# Fitting a nanobody to a PqqD family protein

The target is a PqqD family protein from Janibacter. Its binding site combines a strand, which offers backbone hydrogen bonds, with neighboring helices rich in nonpolar side chains.

Target sequence: MTHWRIAPGVAWVGDAHRVALVDTRRGAQAVPMHVQAPFAALWTALGDGPVAQADLEVAAAGVVDEGEVVAFVASFVESLGGLGVVEEVTP

Starting nanobody: EVQLVESGGGLVQPGGSLRLSCAASGFTDDPPVMAWYRQAPGKGRELVAGIYGRRIIYYADSVKGRFTISRDNAKNTLYLQMNSLRPEDTAVYYCAASDVDGLFESDLRHWGQGTLVTVSS

Numbering runs sequentially along each chain and follows no antibody scheme. All structures and outcomes here are computed from models of the interface, and none is measured. Each trial tests one or two swaps in the nanobody against the working design, the best version so far, and only improvements carry forward.

## The aromatic contacts and the CDR3 loop

Q: What happens on changing tyrosine 58 to phenylalanine?

A: The swap is predicted to impair binding. In CDR2, Tyr58 rests against the target's Ala37, Pro38 and Val63. Phenylalanine lacks only the hydroxyl, yet the variant cannot be placed reliably, a result those contacts do not explain.

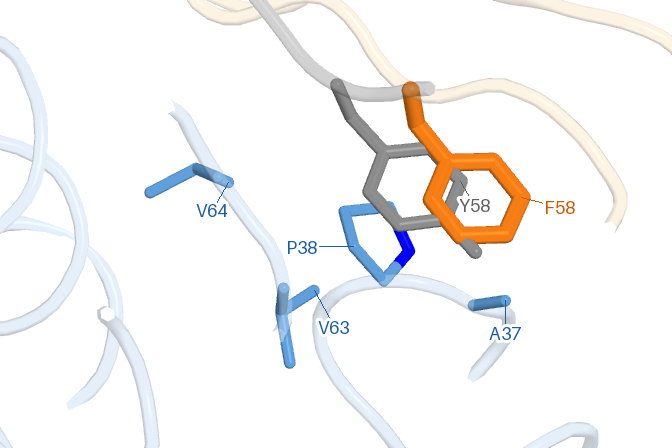
Tyrosine 58 (old side chain, gray) to phenylalanine (new, orange), with target Ala37, Pro38, Val63 and Val64 in blue. Only one of the repeated predictions is pictured each time, with dashes for its possible hydrogen bonds; the text follows the consensus of the predictions, so the two can differ.

Q: How does glutamate 105 to threonine fare?

A: Predicted binding is about the same. In CDR3, Glu105 forms a salt bridge with target Arg18 and pairs backbone to backbone with target His34. Threonine keeps only the backbone bond, suggesting that the salt bridge is dispensable.

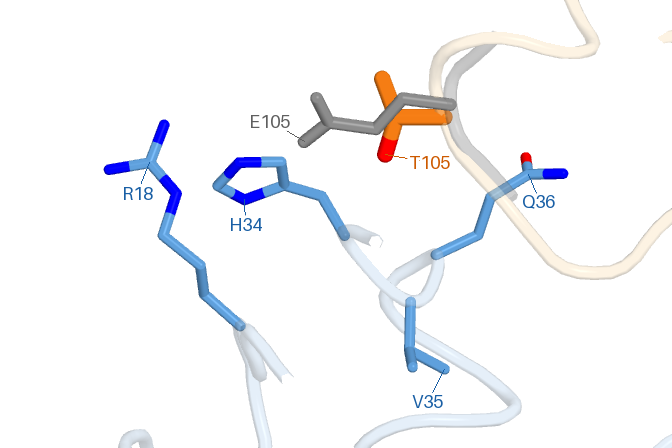
Glutamate 105 to threonine, beside target Arg18, His34 and Gln36.

Q: Next door, what about phenylalanine 104 to tyrosine?

A: This is predicted to impair binding severely. Phe104 nestles among the target's Met33, Val35, Leu80 and Leu83, while the tyrosine variant finds no dependable pose. Burying a hydroxyl in such oily surroundings probably costs it its hydrogen bonds to water without replacing them.

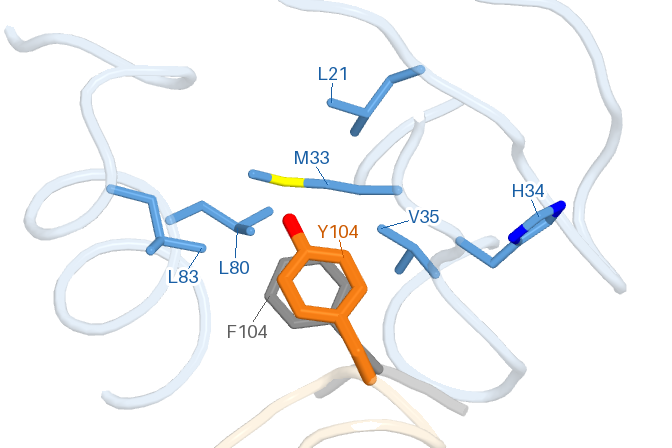
Phenylalanine 104 to tyrosine, among target Met33, Val35, Leu80 and Leu83.

Q: What comes of pairing tyrosine 59 to arginine with leucine 103 to methionine?

A: Modelled binding hardly moves. Neither residue at 59 holds a steady target contact. Met103, also nonpolar, covers the same target residues as leucine: Phe39, Phe76, Ser79 and Leu80. Its backbone bonds to target Gln36, and binder Asp101 to target Ser79, without net benefit.

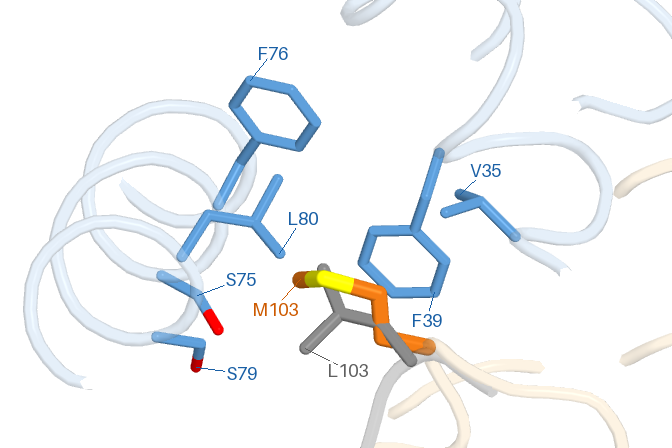
Leucine 103 to methionine, against target Phe39, Phe76, Ser79 and Leu80.

Q: What does glutamate 105 to isoleucine do?

A: It is predicted to impair binding. Where glutamate engages target Arg18 and His34, the variant's placement is uncertain. Threonine is also branched and uncharged but is tolerated, so isoleucine's larger, wholly nonpolar side chain is the likelier problem.

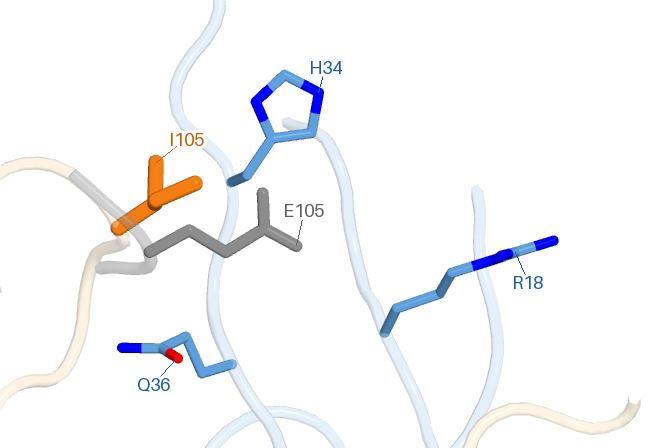
Glutamate 105 to isoleucine, near target Arg18, His34 and Gln36.

Q: And glutamate 105 to aspartate?

A: Binding is expected to stay level. The shorter acid retains the backbone bond to target His34 but loses the salt bridge, and binder Tyr37 drops its hydrogen bond to target Gln36. Again, backbone pairing seems to matter more than charge pairing.

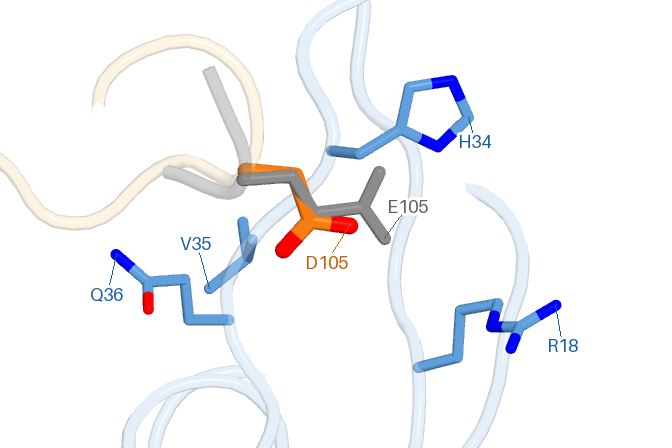
Glutamate 105 to aspartate, with target Arg18, His34 and Gln36.

Q: One residue along, what follows from serine 106 to glutamate?

A: The swap is predicted to improve binding, and it joins the working design. Serine has no lasting contact, whereas glutamate lies against target Met33 and His34 and hydrogen bonds to the histidine's backbone and side chain. Its longer reach appears to extend the grip along the strand.

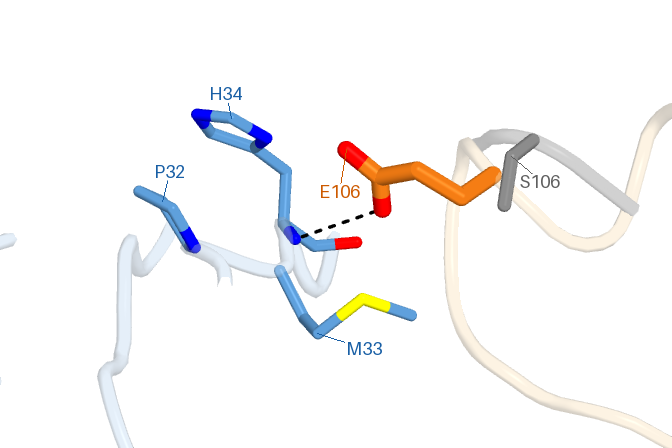
Serine 106 to glutamate, beside target Pro32, Met33 and His34.

Q: What is the effect of aspartate 101 to tryptophan?

A: Computed binding is essentially unchanged. Asp101 only grazes target Ser79, while tryptophan hydrogen bonds to it and leans on target Phe39 and Ser75. Target Gln36 gains bonds to the CDR3 backbone but loses its bond to binder Glu105. Extra contact need not mean a better design.

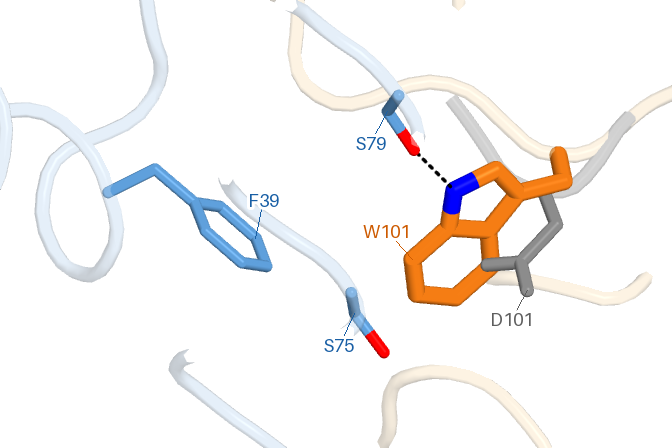
Aspartate 101 to tryptophan, near target Phe39, Ser75 and Ser79.

## Facing the target's strand and the adjoining helix

Q: In CDR2, how does tyrosine 52 to serine turn out?

A: It is predicted to impair binding greatly. The Tyr52 ring lies against target Pro38 and Phe39, and with serine no convincing pose emerges. Aromatic rings suit both partners, and serine is probably too small to cover them.

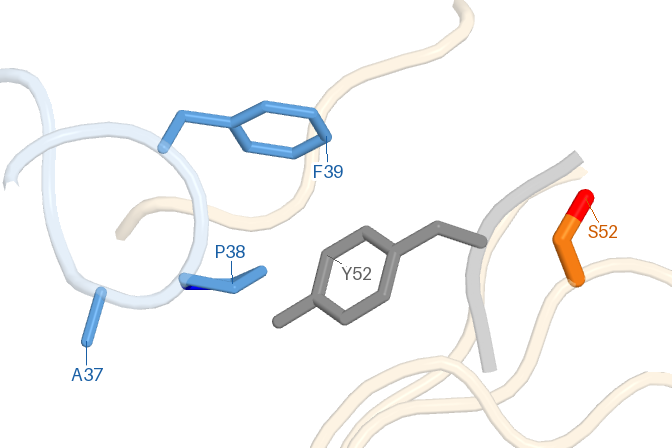
Tyrosine 52 to serine, overlaid on the earlier pose, with target Ala37, Pro38 and Phe39.

Q: What if we change glutamate 106 to methionine?

A: Predicted binding is sharply impaired, and the pose becomes unreliable. Methionine has comparable reach but cannot reproduce glutamate's hydrogen bonds to target His34, so length alone seems insufficient.

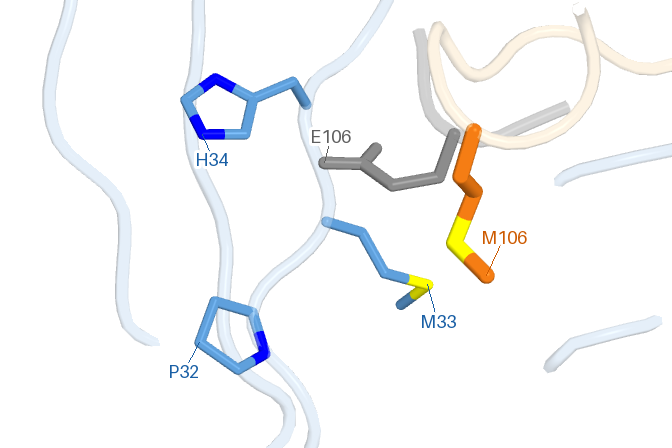
Glutamate 106 to methionine, by target Pro32, Met33 and His34.

Q: How do tyrosine 52 to leucine and glutamate 105 to glutamine do together?

A: The pair is predicted to impair binding heavily, leaving no trustworthy pose. It removes both the ring facing target Pro38 and Phe39 and the charge facing target Arg18. Earlier trials make the ring the stronger suspect, but this one cannot separate them.

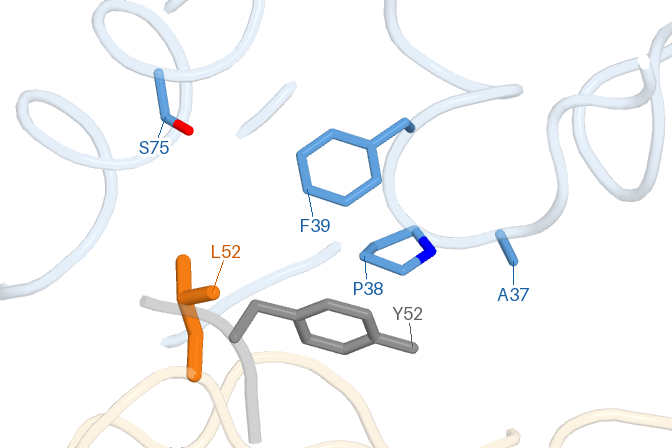
Tyrosine 52 to leucine, overlaid on the earlier pose, with target Pro38, Phe39 and Ser75.

## The helical face and CDR1

Q: What about glycine 53 to arginine with leucine 103 to valine?

A: Together they are predicted to improve binding, and both carry forward. Arg53 reaches target Ser75, where glycine has no steady contact. Val103 gives up target Phe76, keeps Phe39, Ser79 and Leu80, and pairs its backbone with that of target Gln36. Binder Tyr52 and the Phe104 backbone also bond to that glutamine, while Glu105 ceases to. A smaller side chain may let the loop settle closer, though either swap could contribute.

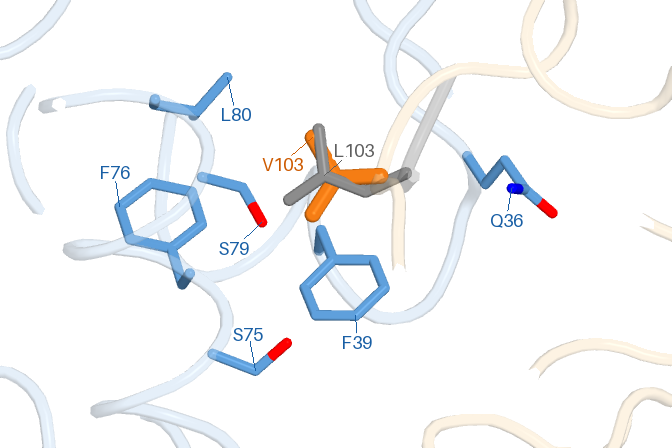
Leucine 103 to valine, with target Gln36, Phe39, Phe76 and Leu80.

Q: In CDR1, what does aspartate 29 to phenylalanine bring?

A: Predicted binding holds steady. Neither side chain keeps in touch with the target, which may be why such different chemistry matters so little.

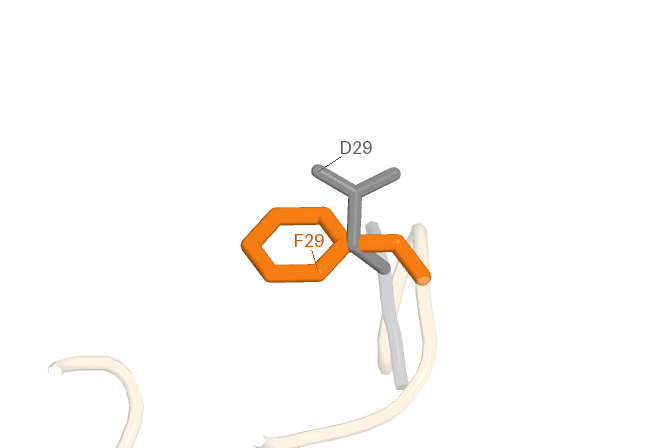
Aspartate 29 to phenylalanine, with no target residue close enough to show.

Q: And valine 33 to aspartate, in the same loop?

A: This is predicted to improve binding and enters the working design. Neither residue steadily contacts the target, although the binder's framework Leu47 now meets target Ala37. The effect may be indirect, and the contacts leave its cause unclear.

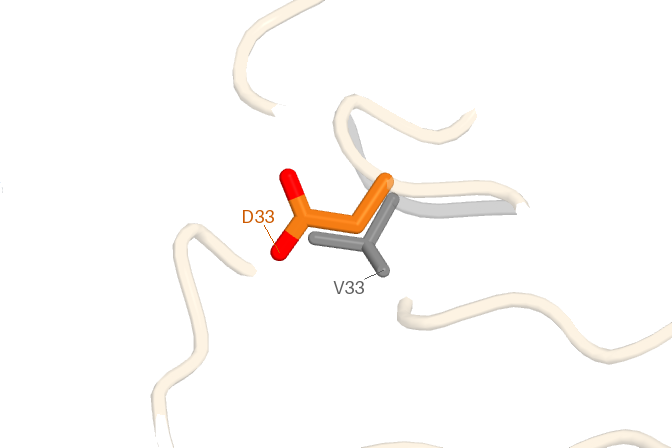
Valine 33 to aspartate, with no target residue near enough to draw.

## Along CDR3 and its neighbors

Q: What results from isoleucine 56 to phenylalanine plus valine 103 to leucine?

A: Modelled binding stays much the same. Phe56 keeps target Glu68, Ala71 and Phe72 and trades Val64 for Ser75, while Leu103 adds target Ser79. Binder Arg53 shifts from target Ser75 to Ser79, and Phe104 loses target Leu80. Gains and losses may cancel.

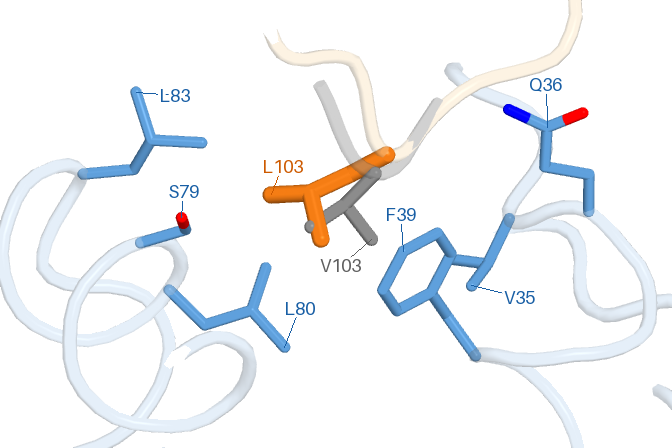
Valine 103 to leucine in the paired swap, with target Gln36, Phe39, Ser79 and Leu80.

Q: What does valine 103 to leucine do alone?

A: It is predicted to impair binding. Leucine keeps the backbone bond to target Gln36 and adds target Phe76 and Ser79, but binder Glu105 loses contact with Gln36. This isolates a preference for valine in the working design, perhaps because extra bulk shifts the loop against the strand.

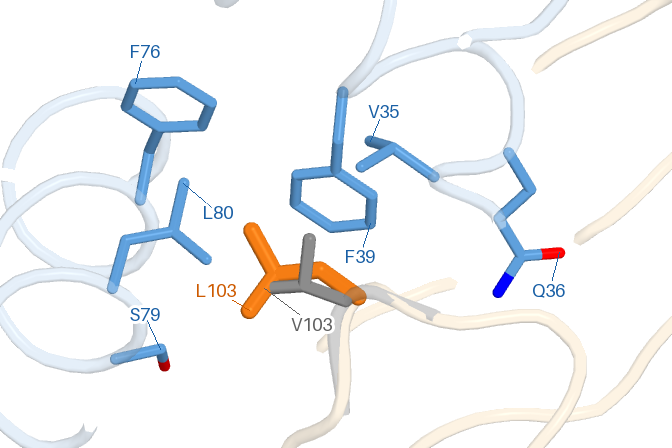
Valine 103 to leucine alone, with target Gln36, Phe39, Phe76 and Ser79.

Q: How about aspartate 101 to glycine?

A: Predicted binding is impaired. The faint touch on target Ser79 disappears, binder Arg53 moves from target Ser75 to Ser79, and Ile56 loses target Val64. Since tryptophan is tolerated earlier, glycine's flexibility is a likelier cause than the missing charge.

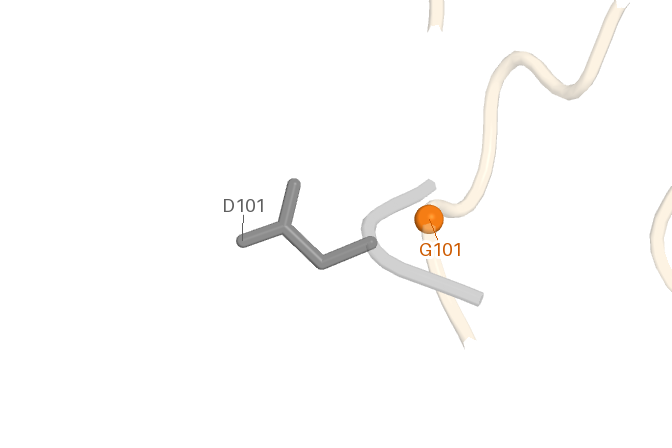
Aspartate 101 to glycine, with no target residue within drawing range.

Q: Where does leucine 108 to threonine lead?

A: It is predicted to impair binding substantially. Both residues merely brush target Gln36, yet binder Tyr52 and Glu105 lose interactions with that glutamine, and Phe104 parts from target Leu21. Leucine may brace the loop from within the nanobody.

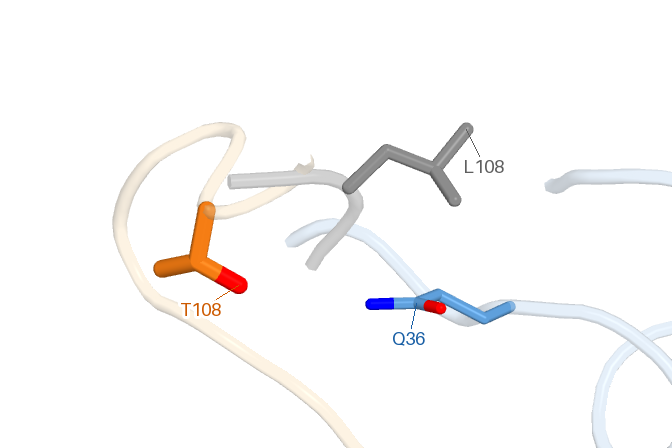
Leucine 108 to threonine near target Gln36, with the old binder overlaid on the new pose.

Q: What happens on returning glutamate 106 to serine?

A: The reversal is predicted to impair binding. Contact from this position to target Met33 and His34 vanishes, binder Tyr52 loses its bond to target Gln36, and Tyr58 leaves target Ala37. Glutamate seems to steady the wider interface.

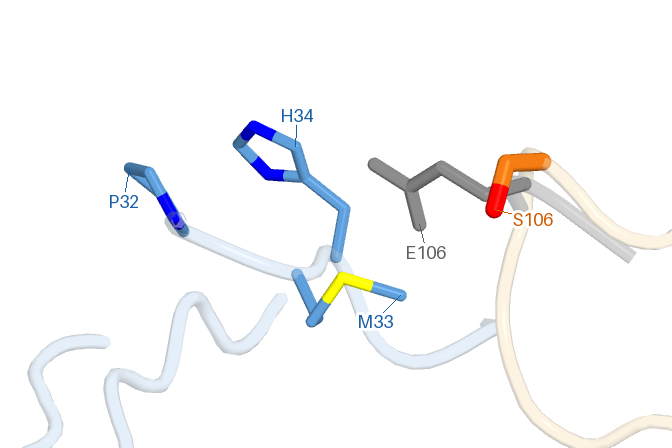
Glutamate 106 to serine, alongside target Pro32, Met33 and His34.

## The whole interface

The best design combines serine 106 to glutamate, glycine 53 to arginine, leucine 103 to valine and valine 33 to aspartate. It is predicted to bind far better than the start, with a confidently modelled interface.

Final nanobody: EVQLVESGGGLVQPGGSLRLSCAASGFTDDPPDMAWYRQAPGKGRELVAGIYRRRIIYYADSVKGRFTISRDNAKNTLYLQMNSLRPEDTAVYYCAASDVDGVFEEDLRHWGQGTLVTVSS

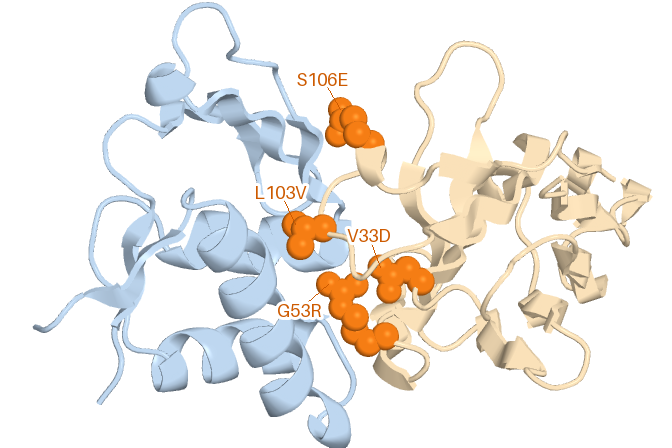
The final complex, with the target pale blue, the binder pale orange and the changed side chains as orange spheres.

The predictions favor a CDR3 that pairs with the target's strand, with binder positions 103 and 105 bonding to the backbones of target Gln36 and His34. They prefer compact valine at 103, phenylalanine at 104 for the nonpolar patch, and a long hydrogen-bonding glutamate at 106. Position 105 accepts glutamate, aspartate or threonine.

Against the helices, they favor tyrosines at 52 and 58 around target Pro38, with a nonpolar residue at 56. In the final model, binder Arg53 bonds to target Ser75, and binder Arg55 forms a salt bridge with target Glu68. The binder's Asp33 and Leu108 appear to help indirectly.

The predictions argue against a hydroxyl on the ring at 104, isoleucine at 105, methionine or serine at 106, glycine at 101 and threonine at 108, and against removing the ring at 52 or the hydroxyl at 58.